# Nanobody substitutions against a Bacillales response regulator

The target is a response regulator from Bacillales, and the sequence used here may be just one domain of it.

Target sequence: MNLTIKSNKLVIIKRDRILFIPLNEIFNFERFNQKTYIQTYNEEIHIRDSLKYLETILPEQFKRTHRSFIINTEHVRELKVLNNNTYEAFLPGDNQALVNRELIKLVL

Starting nanobody sequence: QVQLQESGGGLVMTGGSLRLSCAVSGRTFDLNLYAWFRQAPGKEREFVSGMSWFYEVSYSADSVKDRFTISRDKTKNTVYLQMNSLKPEDTAVYYCAASSSREFGLVRDERGYDYWGQGTQVTVSS

The site is mostly strands, carrying the target's aromatic F32, Y37 and F69, nonpolar L82 and L98, and acidic E30, E44 and E88. Loops contribute R67, N95 and Q96. The nanobody, numbered sequentially along its chain, approaches mainly through CDR2 and CDR3, with its CDR1 residue N32 resting on target F32. All structures and changes in binding are computed predictions, and none has been checked by measurement.

## Mutant 1

R to D at position 102, in CDR3, is predicted to impair binding. The arginine forms salt bridges with target E30 and E44 and lies against F32 and Y37. Aspartate brings a negative charge toward those glutamates, which probably explains why the mutant has no reliable pose.

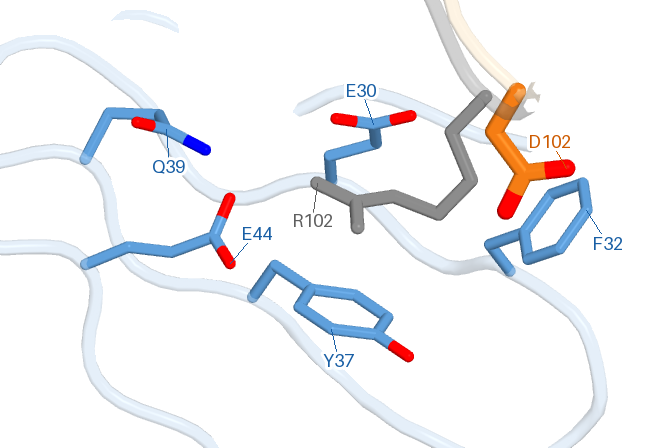
R to D at position 102, overlaid on the earlier pose near target E30, F32, Y37 and E44, with the old side chain gray, the new one orange and target residues blue. These views use one predicted model apiece and draw its polar contacts as dashes; a bond that most other predictions lack is treated as absent in the text.

## Mutant 2

With R to M at position 102, the predicted effect is negative. Methionine is long and flexible but cannot form salt bridges, and the placement is again uncertain. Avoiding repulsion seems insufficient, so the positive charge itself probably matters. Arginine stays.

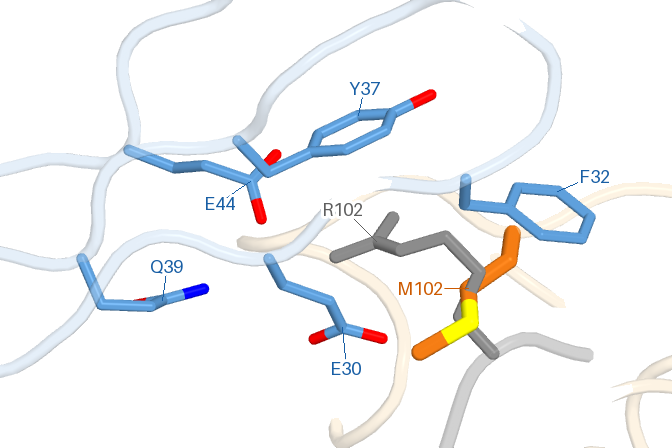
R to M at position 102, with target E30, F32, Y37 and E44.

## Mutant 3

E to R at position 56, in CDR2, is predicted to impair binding. The glutamate lies against target R67 and pairs with its charge. The substitution would put like charges together, a plausible reason why no dependable pose emerges.

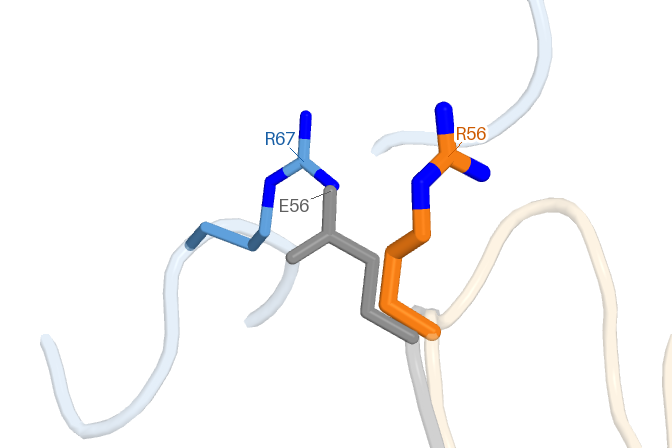
E to R at position 56, beside target R67.

## Mutant 4

D to T at position 30, in CDR1, together with F to R at position 54, in CDR2, has a negative predicted effect. Binder D30 only grazes target N33, while F54 rests on target F32. Losing that nonpolar contact could hurt, but the pose is unreliable and the two substitutions cannot be separated.

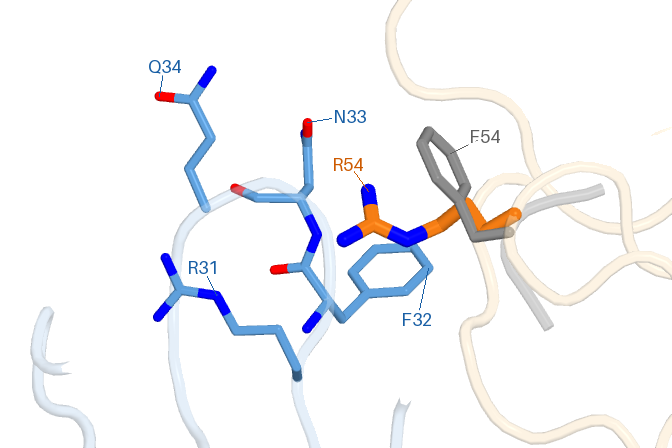
F to R at position 54, overlaid on the earlier pose near target R31, F32 and N33.

## Mutant 5

Combining F to E at position 54 with S to T at position 58 is predicted to impair binding. The mutant cannot be placed with confidence. Binder S58 hydrogen-bonds to target N83 through the backbone, which threonine could in principle also do. Suspicion therefore falls on the charge beside target F32, though neither substitution is tested alone.

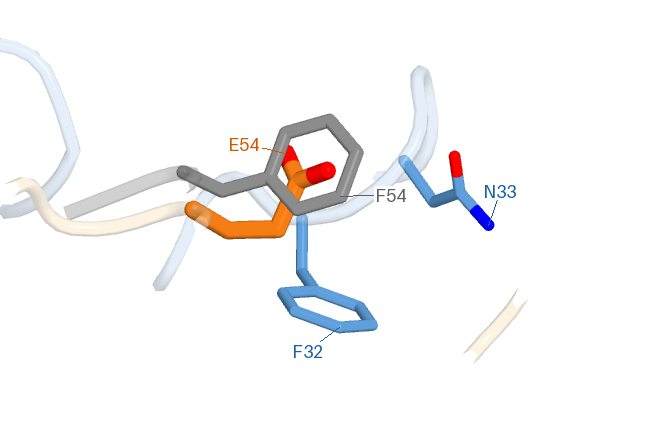
F to E at position 54, with target F32 and N33.

## Mutant 6

For D to I at position 30, the predicted effect is negative. No trustworthy pose results, and the aspartate's faint contact with target N33 does not explain why. The starting sequence remains the best design so far.

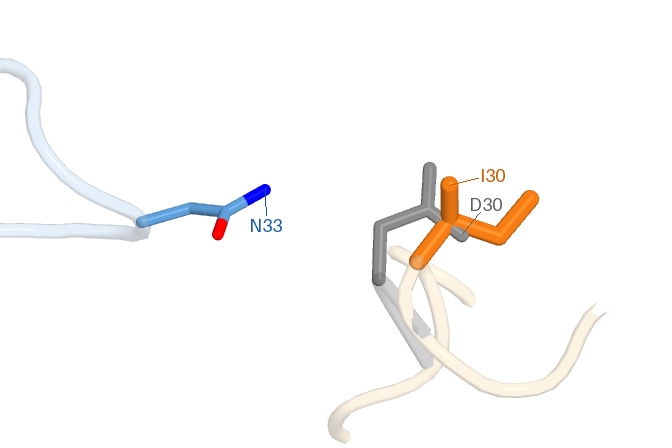
D to I at position 30, overlaid on the earlier pose near target N33.

## Mutant 7

S to K at position 58 leaves predicted binding essentially unchanged. The backbone hydrogen bond to target N83 survives, as one would expect of a main-chain contact. Elsewhere, binder F104 trades target L82 for F69, Q96 and A97, and binder V57 loses target L98. The lysine is not carried forward.

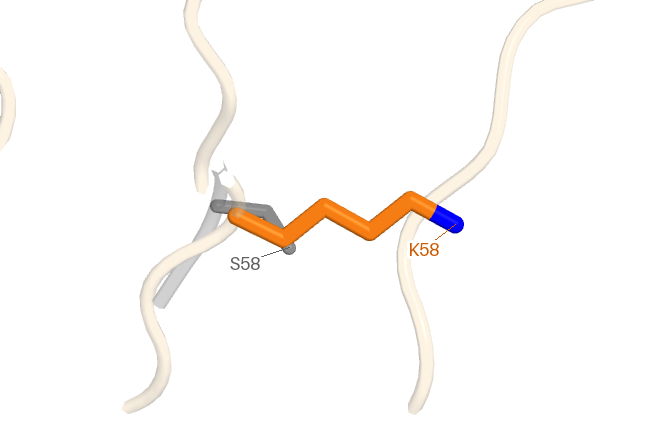
S to K at position 58, with no target residue close enough to be drawn.

## Mutant 8

G to E at position 105, in CDR3, is predicted to impair binding. The glycine just brushes target Q96, and the mutant has no well-defined pose. The added negative charge may be unwelcome here, although that light contact cannot settle the question.

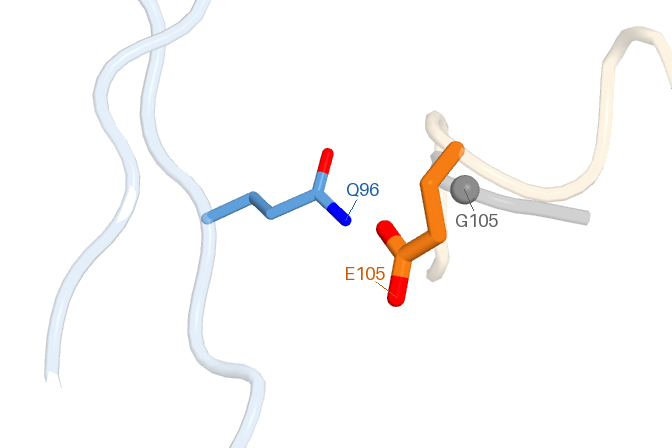
G to E at position 105, near target Q96.

## Mutant 9

Y to F at position 55, in CDR2, with G to S at position 105 is predicted to improve binding. The phenylalanine keeps the packing on target E30, F32, S68 and F69 and the backbone hydrogen bond to H66. It gives up the hydrogen bond to E30 and the contact with L98, while serine still only brushes Q96.

The tyrosine hydroxyl thus looks dispensable, but these contacts neither explain the gain nor assign it to one substitution. Both enter the best design so far.

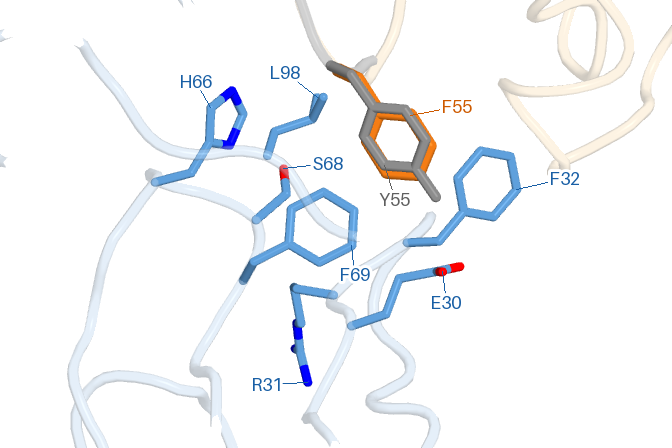
Y to F at position 55, among target E30, F32, H66, S68, F69 and L98.

## Mutant 10

D to Y at position 30 plus V to N at position 57, in CDR2, has a strongly negative predicted effect. Binder D30 has no persistent target contact at this stage, whereas V57 packs against target L98. Asparagine would suit a leucine poorly, but the pose is uncertain, and replacing D30 has already been unfavorable on its own.

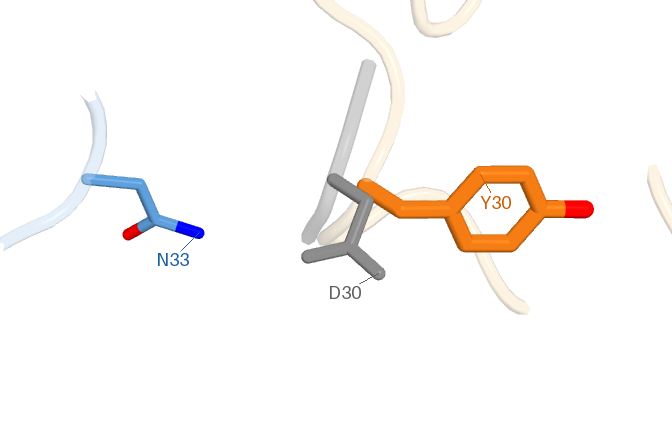
D to Y at position 30, overlaid on the earlier pose near target N33.

## Mutant 11

R to V at position 102 and F to V at position 104 are together predicted to impair binding severely. Valine cannot make the salt bridges to target E30 and E44, and it offers less surface than binder F104 presents to target L82. No convincing pose remains. This fits the earlier losses at 102, leaving the share of 104 unknown.

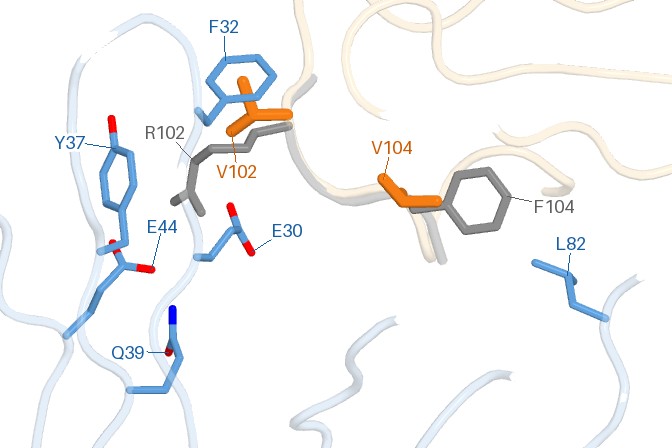
R to V at position 102 and F to V at position 104, overlaid on the earlier pose near target E30, F32, E44 and L82.

## Mutant 12

The predicted effect of E to Y at position 103, in CDR3, is positive. The glutamate has no lasting target contact, and the tyrosine only skims target E44. With so little new contact, the benefit may come from removing a negative charge near an acidic patch. The tyrosine joins the best design so far.

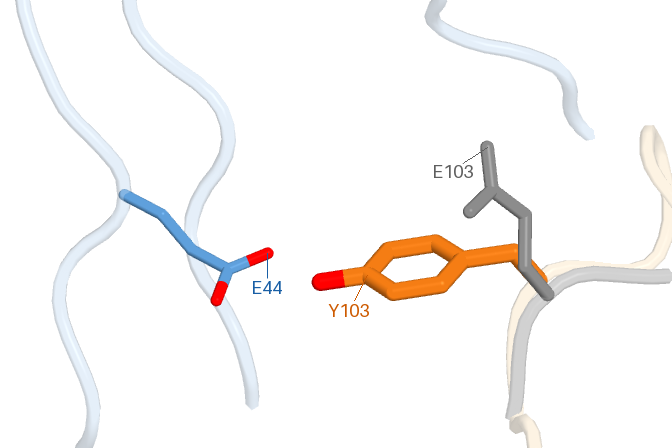
E to Y at position 103, beside target E44.

## Mutant 13

S to R at position 105 is predicted to improve binding. Where serine brushes only target Q96, arginine reaches lightly to E88, D94, N95 and Q96. A long, positive side chain plausibly suits these acidic and polar neighbors, which would also account for the poor showing of glutamate here. The arginine is carried forward.

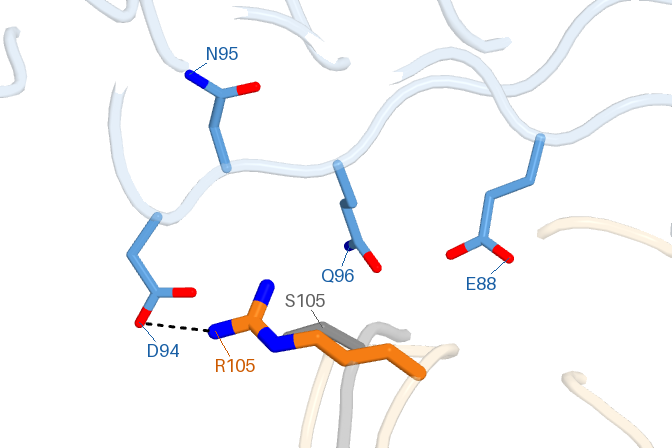
S to R at position 105, with target E88, D94, N95 and Q96.

## Mutant 14

With F to N at position 54 and V to M at position 57, the predicted effect is strongly negative. In the best design so far, binder F54 packs on target F32 and makes a backbone hydrogen bond to R67, while V57 sits against target L82, T86 and L98. Polarity at 54 or extra length at 57 could be responsible, but the pose is too uncertain to tell.

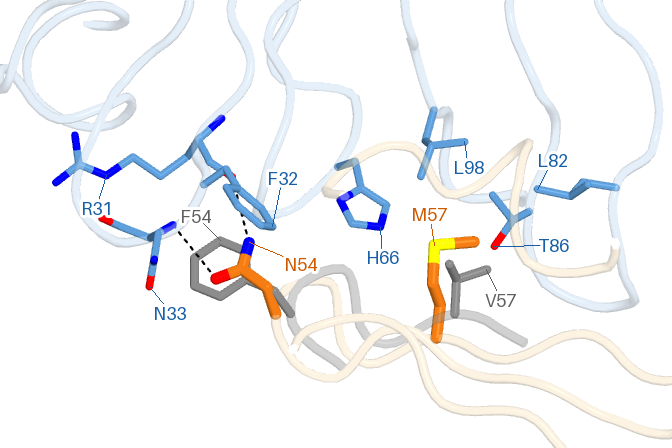
F to N at position 54 and V to M at position 57, with target F32, L82, T86 and L98.

## Mutant 15

F to Y at position 54, F to W at position 55 and R to P at position 105 are jointly predicted to impair binding greatly. Tyrosine adds a hydroxyl near target F32, and tryptophan may crowd the space between target E30, F32, S68, F69 and L98. Proline removes the charge near target E88 and constrains the loop. Any of these might contribute, and no reliable pose distinguishes them.

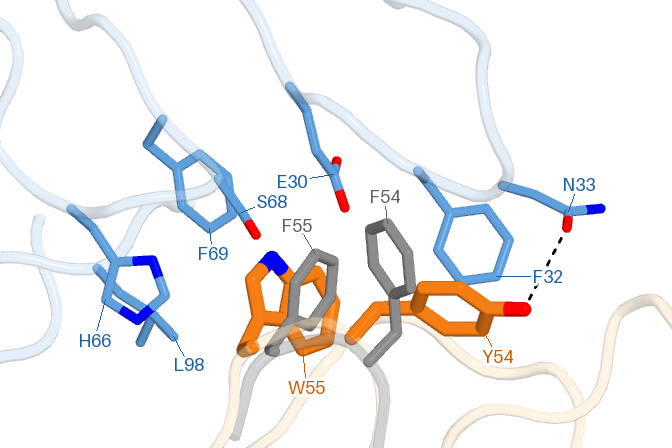
F to W at position 55 and F to Y at position 54, with target E30, F32, S68, F69 and L98.

## Mutant 16

F to V at position 54, F to Y at position 104 and V to M at position 107, in CDR3, together have a positive predicted effect. V54 preserves the packing on target F32 and the backbone hydrogen bond to R67, so a ring appears unnecessary there. Position 107 has no consistent target contact before or after.

Binder Y104 leaves target L82 to pack on E88, Q96 and L98, keeping its backbone hydrogen bond to Q96 and adding a hydrogen bond to the backbone of A97. Binder R105 also gains one to the backbone of target A89. These CDR3 contacts are an attractive explanation, though no substitution is isolated. All three enter the best design so far.

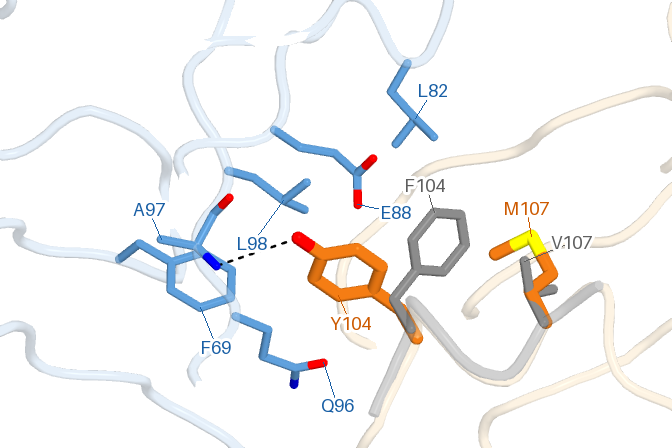
F to Y at position 104 and V to M at position 107, with target L82, E88, Q96, A97 and L98.

## Mutant 17

S to Y at position 58 has a neutral predicted effect. The backbone hydrogen bond to target N83 persists, and the ring now lies against that residue too. The extra packing brings no clear benefit, so this mutant is set aside.

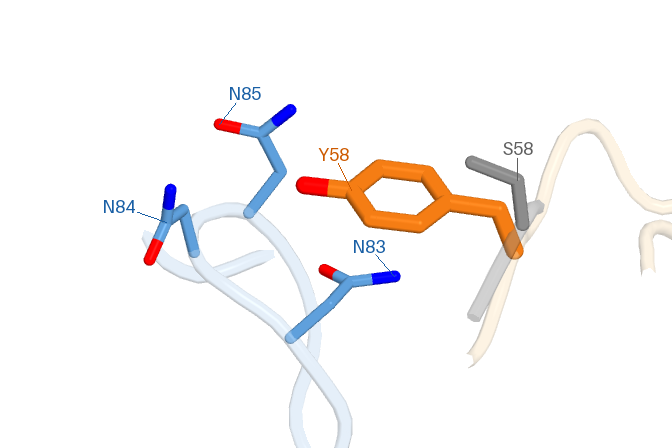
S to Y at position 58, near target N83, N84 and N85.

## Mutant 18

V to T at position 57 with S to Y at position 58 is predicted to improve binding. The valine packs on target T86 and L98; threonine packs on L82 and L98 and hydrogen-bonds to N83. Binder Y58 contacts N83 as in the previous mutant.

Since the tyrosine alone is neutral, the gain points to threonine, at least alongside Y58. It probably works by keeping valine's compact, branched shape while adding a hydroxyl. Both substitutions are kept.

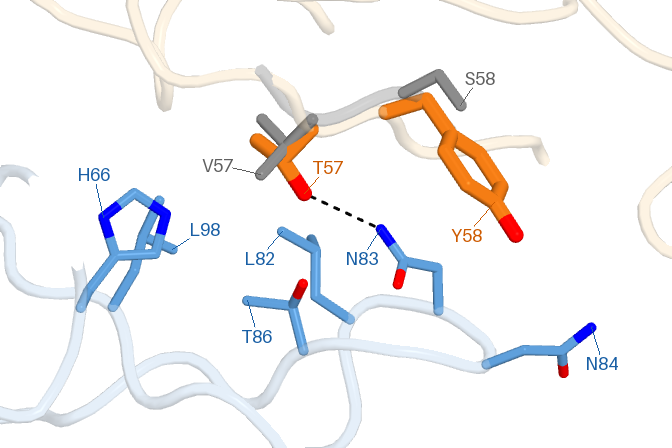
V to T at position 57 and S to Y at position 58, with target L82, N83, T86 and L98.

## What the predictions favor

Mutant 18 is the best design overall, with a confidently modelled interface and predicted binding far better than at the start.

Final nanobody sequence: QVQLQESGGGLVMTGGSLRLSCAVSGRTFDLNLYAWFRQAPGKEREFVSGMSWVFETYYSADSVKDRFTISRDKTKNTVYLQMNSLKPEDTAVYYCAASSSRYYRLMRDERGYDYWGQGTQVTVSS

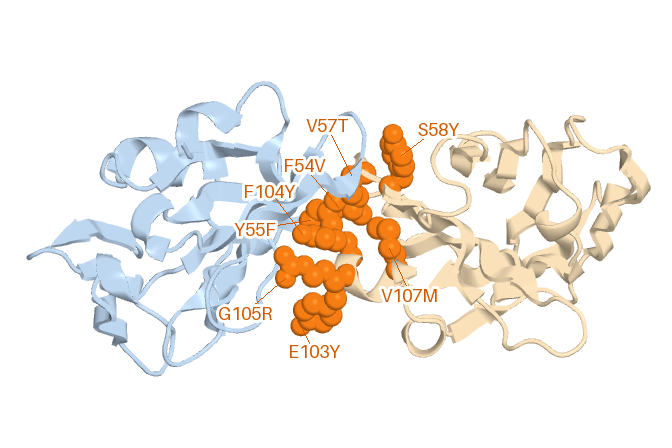
The final complex, with the target pale blue, the binder pale orange and side chains that differ from the start as orange spheres.

The predictions favor matching the target's charges. Binder R102 pairs with target E30 and E44, and binder E56 with target R67. In the final model, binder R105 and R108 both form salt bridges with target E88, and R105 also packs on F90 and hydrogen-bonds to the backbones of A89 and N95. An uncharged tyrosine is preferred to glutamate at binder position 103.

Packing calls for a nonpolar side chain at binder position 54 against target F32, and an aromatic ring at 55 between target E30, F32, S68 and F69. A small, branched threonine suits 57, where the target's leucines meet N83, and tyrosine at 104 combines packing with hydrogen bonding along target Q96 to L98. Position 58 binds through its backbone and tolerates varied side chains.

The predictions argue against replacing binder R102, reversing the charge at 56 or adding an acid at 105. Replacing binder D30 also fares badly, for reasons the contacts leave open. Polar or charged residues at 54, asparagine or methionine at 57, tryptophan at 55, valine at 104 and proline at 105 deserve caution, though they appear only in combined substitutions.